# Binder design against a Mycoplasmopsis felis DHHA1 domain-containing protein

Target sequence: MCIARIKGSKYISKYWFTKNRQWYSTIKVSKLLENLTEVKTGYYLAYSDQEYSNDVISIASNEVLRVKGRIASFVVGKLEKSNLYKLSARGLDANIQIICEAVGGGGHFSAAAAETNEDLDTFIDNIKHAINTIEKR

Starting minibinder: QKLPSEAQLLILVRMMEPELTEEQRQAKVEELIAQGRPAIIKMAEALAEKLVKEEGVEPPDGMTLEEFKEMILDAFGLN

Structure prediction before any mutation:
Amino acid sequence: MCIARIKGSKYISKYWFTKNRQWYSTIKVSKLLENLTEVKTGYYLAYSDQEYSNDVISIASNEVLRVKGRIASFVVGKLEKSNLYKLSARGLDANIQIICEAVGGGGHFSAAAAETNEDLDTFIDNIKHAINTIEKR
Amino acid sequence: QKLPSEAQLLILVRMMEPELTEEQRQAKVEELIAQGRPAIIKMAEALAEKLVKEEGVEPPDGMTLEEFKEMILDAFGLN
Repeated sequence: MCIARIKGSKYISKYWFTKNRQWYSTIKVSKLLENLTEVKTGYYLAYSDQEYSNDVISIASNEVLRVKGRIASFVVGKLEKSNLYKLSARGLDANIQIICEAVGGGGHFSAAAAETNEDLDTFIDNIKHAINTIEKR
Repeated sequence: QKLPSEAQLLILVRMMEPELTEEQRQAKVEELIAQGRPAIIKMAEALAEKLVKEEGVEPPDGMTLEEFKEMILDAFGLN
């Protein structure tokens, strides 16, 4: 079993990742939320073109809602080792299922997701449009 | 120039002081916002030191502590 040393963050050895998974995932969540914005009162969106695990994307959407006064979170990242962008959405007494369905996804009333092979900018525009047009409760 | 979002600051405080209640954590975030960017940077640098010196974290790729501090600062939008 060898410890691999890799310049930059392009390759992290399996051994290193196994020992450091908890804090590294938490730091990745913070990085994913770097550009978090309110796109509609109480509705928050963050996105990145960098690769993230499914778990980090999901955790990030929950972390957004830990701040008081927030109703819904939408977090998008690129899935590791894929061409897919993943949206993870969470709501506090808000129907985010219909928003995710509008962008090709689905789920439950307060927890839903979508995936796309479209480019990030197109996916984000569609999400923003769905957030702003879904007002018919 | 911008401060990290409240969500990012809650993450930072939780990593530094995991024993705080949710209410105490939110109050600490309000204090950090009031103190401004230099205080937040200082806490993020202290987090990097805590991870290595107290929790036994191995920085990736043989990073020095200073390089690891830069990685942590970047994760919170502070560089």

All structures and binding effects described here were computed, and none was measured.

## Round 1: Q8F

Q8F, in the binder's first helix, made a far poorer predicted binder. Q8 had hydrogen-bonded to target S30, including its backbone, and rested against target L33. With phenylalanine, the complex could not be modelled reliably. An aromatic ring cannot replace the amide's hydrogen bonds, which may explain the loss. The starting sequence remained the working design.

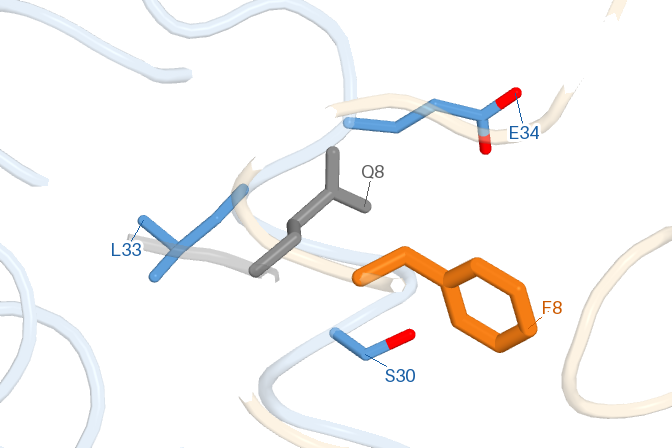
Q8F is shown near target S30, L33 and E34, with the old side chain gray, the new one orange and target residues blue. These views use one predicted model apiece and draw its polar contacts as dashes; the discussion ignores those that don't recur across predictions.

## Round 2: I11V

With I11V, also in helix 1, the design was predicted to bind much more weakly. I11 had sat against target S30, whereas the valine variant yielded no trustworthy binding arrangement. Valine is only one carbon smaller, so the position seemed to demand a close fit. I11 stayed.

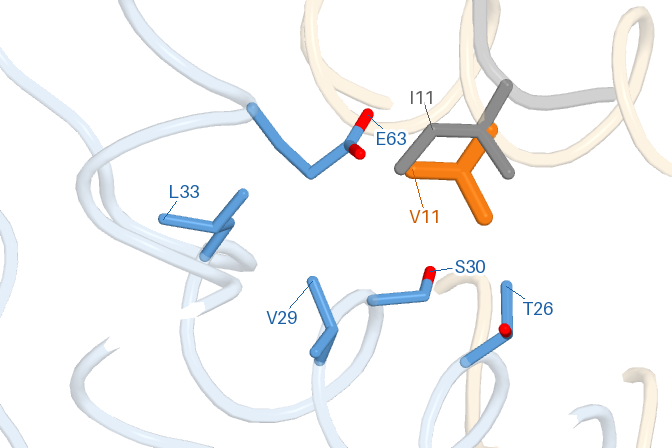
I11V is shown with target T26, V29, S30, L33 and E63.

## Round 3: L51Y

The predicted effect of L51Y, in helix 3, was negative. Leucine had leaned on target W23. Tyrosine kept that contact and also touched and hydrogen-bonded to target N20. Around the target's W23, binder I72 came into contact while binder V57 dropped away. The larger ring may have disturbed this hydrophobic cluster by more than a hydrogen bond could repay, and the change was dropped.

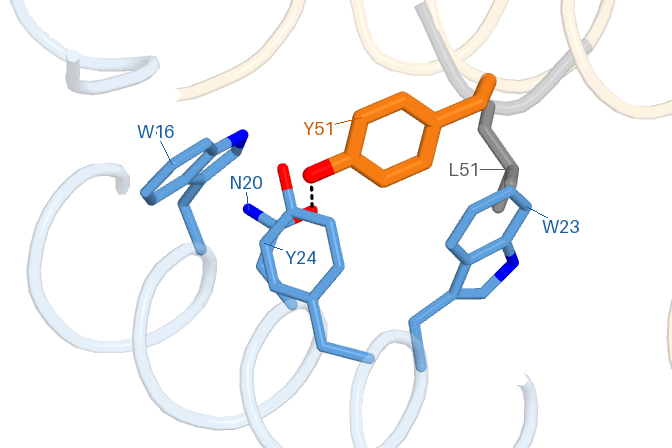
L51Y is shown near target W16, N20, W23 and Y24, with the old binder overlaid on the new pose.

## Round 4: E6K

E6K, in helix 1, produced a better predicted binder. Glutamate and lysine both lay against target V67, and no new salt bridge appeared, so the contacts did not explain the gain. The charge reversal or lysine's longer aliphatic stem may have mattered. E6K entered the working design.

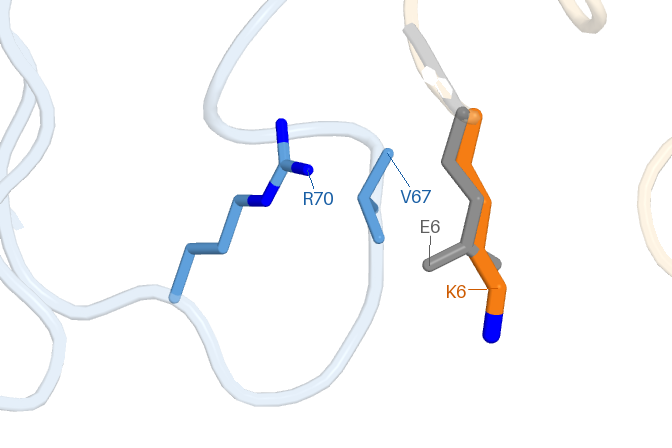
E6K is shown beside target V67 and R70.

## Round 5: E58M

The loop change E58M had a negative predicted effect. E58 had only grazed target W16 and N20, while M58 hydrogen-bonded through its backbone to W16. That bond did not require a methionine side chain, and the contacts gave no clear reason for the decline. E58 was retained.

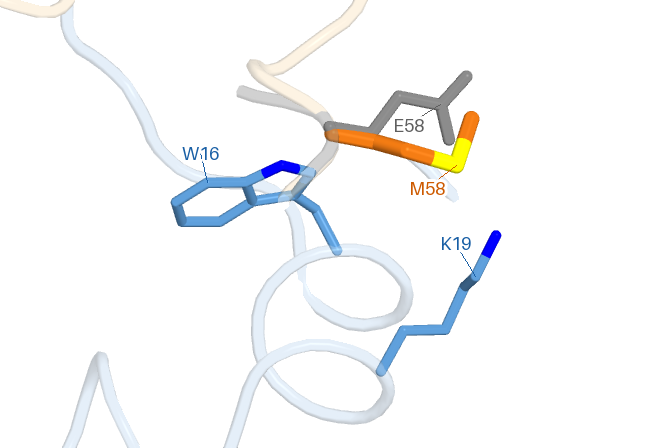
E58M is shown near target W16 and K19, with the old binder overlaid on the new pose.

## Round 6: Q8K

Q8K weakened predicted binding sharply. Lysine preserved glutamine's hydrogen bonds to target S30 and reached target E34 to form a salt bridge. However, it gave up the contact with target L33, and binder A75 lost its backbone-to-backbone hydrogen bond with target K31. Together with Q8F, this suggested that the site favored glutamine's particular combination of size and neutral polarity. Q8 stayed.

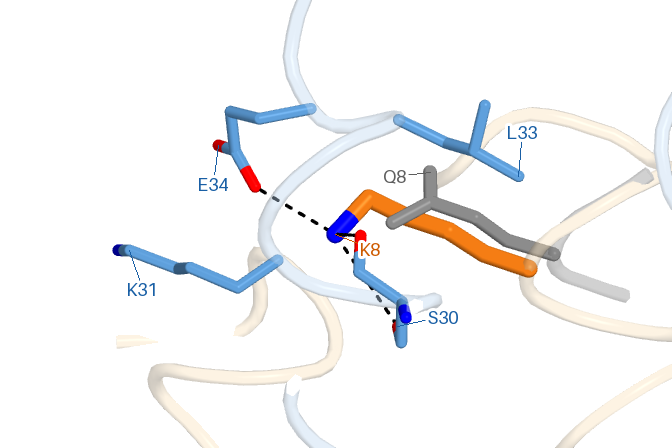
Q8K is shown with target S30, K31, L33 and E34.

## Round 7: I11M

The helix 1 change I11M gave a much poorer predicted binder. In the working design, I11 touched target S30 and E63. Methionine extended this to target T26 and V29, and binder Q26 met target K68. Meanwhile, binder M15 and F76 both lost contact with target I27, and binder E22 lost a salt bridge to target R66. The longer chain may have pushed its neighbors out of place. The change was not kept.

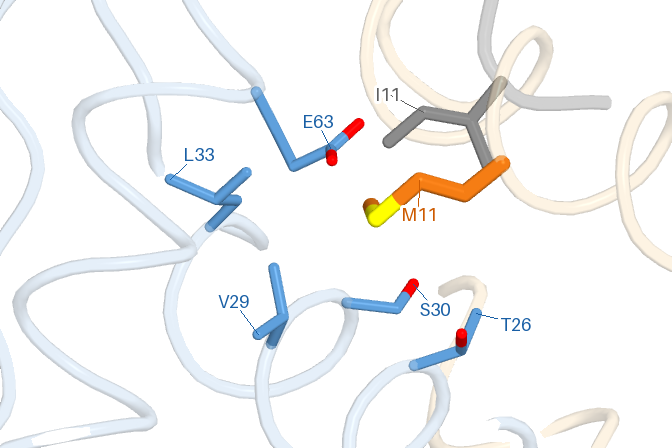
I11M is shown among target T26, V29, S30, L33 and E63.

## Round 8: R14Q

After R14Q, in helix 1, the design was predicted to bind more weakly. R14 had formed a salt bridge with target E63, although it also lay near the like charge of target R66. Glutamine barely reached E63, while binder I11 picked up target V29. The salt bridge was apparently worth more than relief from repulsion, and R14 was retained.

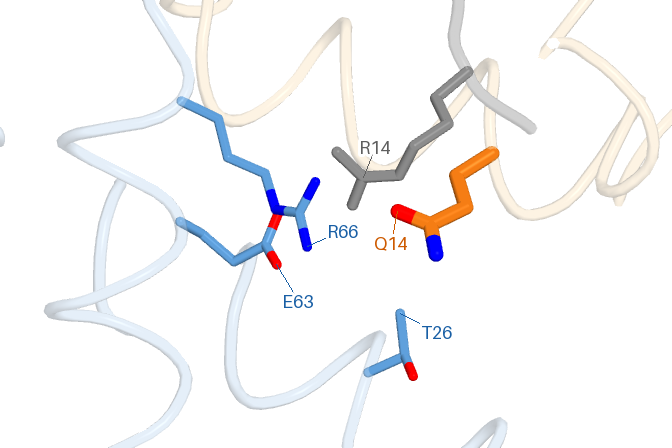
R14Q is shown near target T26, E63 and R66.

## Round 9: A75S

A75S, in helix 4, left predicted binding essentially unchanged. Both residues used their backbone to hydrogen-bond with target S30 and with the backbone of target K31, and serine also touched target I27. Because these bonds came from the main chain, either small side chain could plausibly support them. The working design kept alanine.

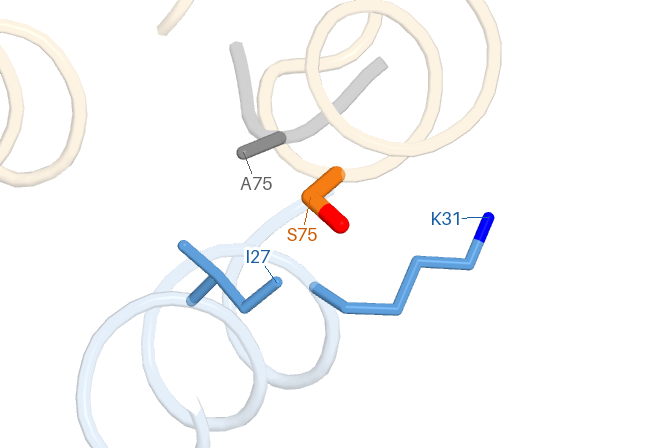
A75S is shown beside target I27 and K31.

## Round 10: G77S

For G77S, in the loop after helix 4, the predicted effect was positive. Glycine had made no consistent contact with the target, and serine only brushed target E34. Binder E22 also lost its salt bridge to target R66, so the contacts offered little explanation. Serine may have steadied the loop, since it allows fewer backbone conformations than glycine. G77S joined E6K in the working design.

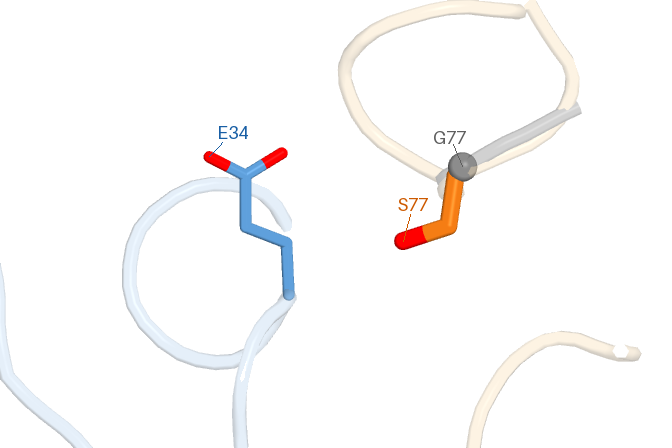
G77S is shown near target E34.

## Round 11: L10F

L10F, in helix 1, had a strongly negative predicted effect. Leucine had nestled against target R66 and V67, but phenylalanine held only R66. New contacts from binder I11 to target V29 and from binder S77 to target E34, the latter a hydrogen bond, did not compensate. A flat, rigid ring probably fitted this spot less well than a branched aliphatic chain. L10 stayed.

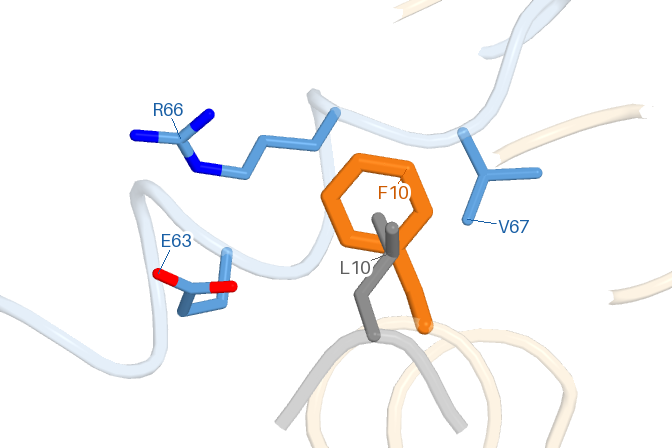
L10F is shown with target E63, R66 and V67.

## Round 12: D74R

With D74R, in helix 4, the design was predicted to bind about as tightly as before. Aspartate had formed a salt bridge with target K31, whereas arginine only skimmed target K31 and E34. That bridge therefore seemed to contribute little, perhaps because the neighboring positive and negative target charges offset each other. The change was not adopted.

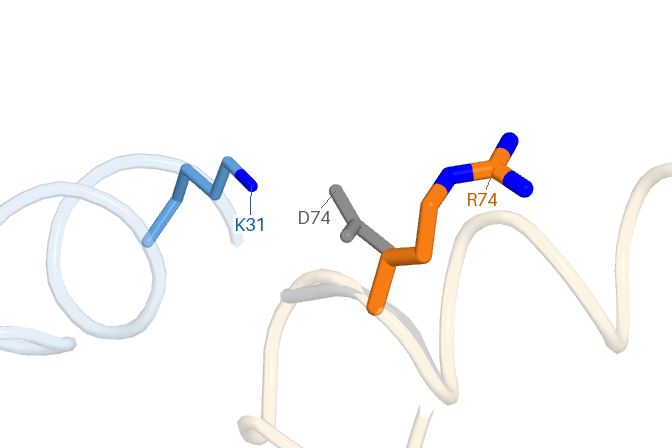
D74R is shown beside target K31.

## Round 13: K6V

K6V made a poorer predicted binder. Valine still touched target V67, as lysine had, but binder L10 lost its contacts with target R66 and V67, and binder Q26 lost a hydrogen bond to the R66 backbone. Binder E22 regained its salt bridge to R66. All the residues tried at position 6 reached V67, so that contact alone could not account for the preference. Lysine may have seated this end of helix 1 better, and it was retained.

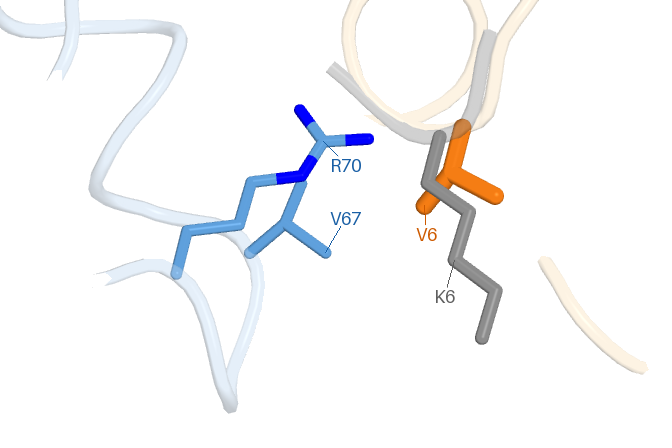
K6V is shown near target V67 and R70.

## Round 14: F68G

Predicted binding became weaker with F68G, in helix 4. The phenylalanine ring had rested on target W23. Glycine made only a faint contact with target W16, and binder M71 also came away from W23. Removing the ring probably opened a gap in the hydrophobic cluster, and glycine may also have loosened the helix. F68 stayed.

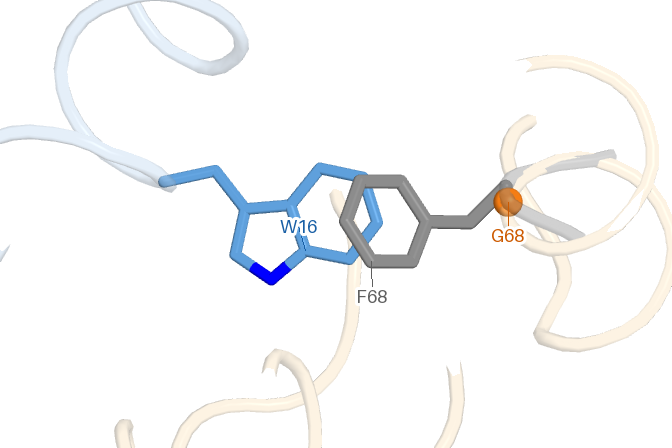
F68G is shown near target W16, with the old binder overlaid on the new pose.

## Round 15: R14Y

The R14Y variant was predicted to bind far more weakly. Arginine's salt bridge with target E63 disappeared, and tyrosine found no lasting contact with the target. As with glutamine, removing the positive charge beside target R66 brought no net benefit. Both results pointed to the value of pairing with E63, and the working design kept R14.

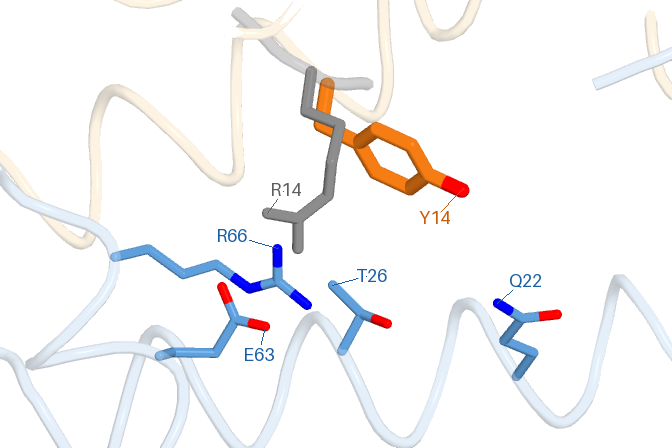
R14Y is shown with target Q22, T26, E63 and R66.

## Round 16: I11M

I11M, now made in a design that included G77S, again had a negative predicted effect, though a less severe one. Methionine once more added target T26 and V29 to isoleucine's contacts with S30 and E63, and binder M15 again lost target I27. With both the shorter valine and the longer methionine faring worse, isoleucine's shape seemed to suit this space best. It was retained.

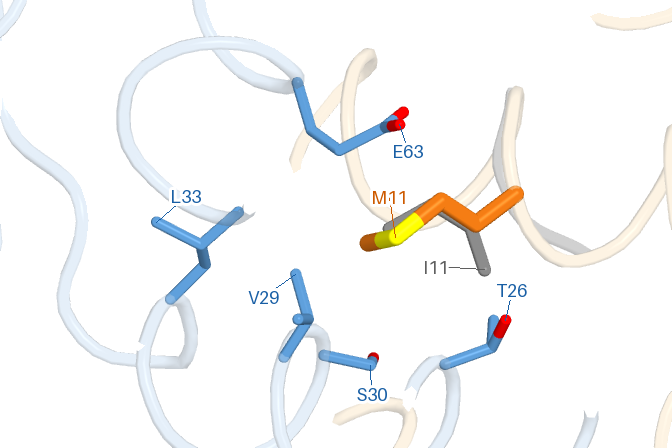
I11M is shown with target T26, V29, S30, L33 and E63.

## Round 17: S5D

With S5D, in the loop before helix 1, the design was predicted to bind more tightly. Serine had made only glancing contact with target L36. Aspartate settled against L36 and formed a salt bridge with target R70. A short acidic side chain thus seemed well placed to meet the arginine and secure this edge of the interface. S5D was carried into the working design.

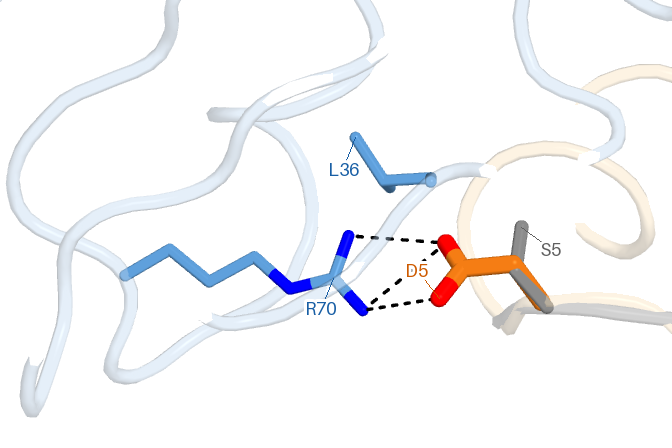
S5D is shown beside target L36 and R70.

## Round 18: E55Y

E55Y, in helix 3, had a roughly neutral predicted effect. Glutamate had lain against target K19 and formed a salt bridge with it. Tyrosine instead rested on target K14, F17 and T18. The new packing may have roughly balanced the lost charge pair, and the working design kept E55.

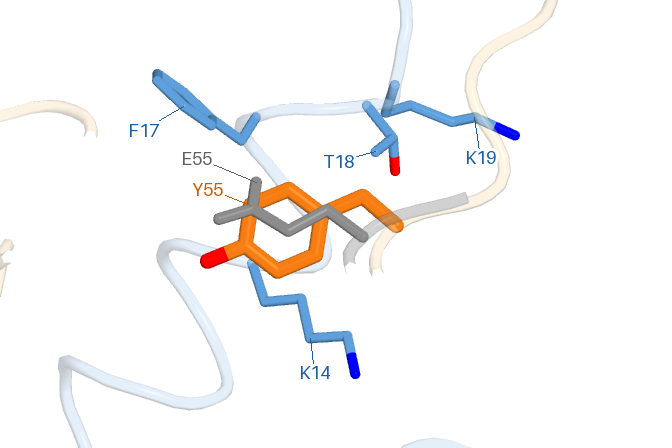
E55Y is shown with target K14, F17, T18 and K19.

## The final design

The best design overall came from round 17 and carried S5D, E6K and G77S. It was a far better predicted binder than the starting sequence, and its interface was modelled with confidence.

Final sequence: QKLPDKAQLLILVRMMEPELTEEQRQAKVEELIAQGRPAIIKMAEALAEKLVKEEGVEPPDGMTLEEFKEMILDAFSLN

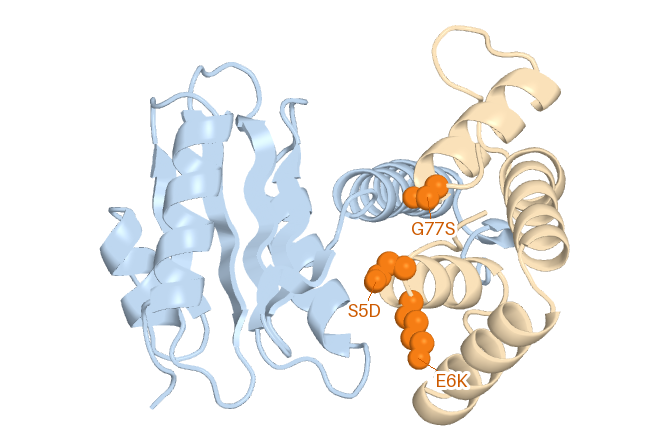
The whole final complex is shown with the target pale blue, the binder pale orange and the side chains that differ from the start as orange spheres.

## What the predictions favor

The predictions favored a closely fitted first helix on the binder: glutamine at position 8 to hydrogen-bond with target S30 and touch L33, leucine at 10 against target R66 and V67, isoleucine at 11 against target S30 and E63, and arginine at 14 to pair with target E63. Every substitution tried at these positions lowered predicted binding.

They also favored hydrophobic cover for target W23 and I27. Binder M15, L51, V57, F68 and M71 surrounded W23, while M15, I72 and F76 met I27, although only L51 and F68 were varied. At binder position 75, either alanine or serine supported backbone hydrogen bonds to target S30 and K31.

The predicted gains came at the edges, from aspartate at binder position 5 facing target R70 and, for less clear reasons, lysine at 6 and serine at 77. Binder positions 55 and 74 each tolerated a replacement that removed a salt bridge.

The modelled results argued against aromatic rings at binder positions 8, 10, 14 and 51, shortening or lengthening I11, and removing the ring of F68. Above all, they disfavored adding a new contact at the expense of the existing fit around target W23, I27 and S30.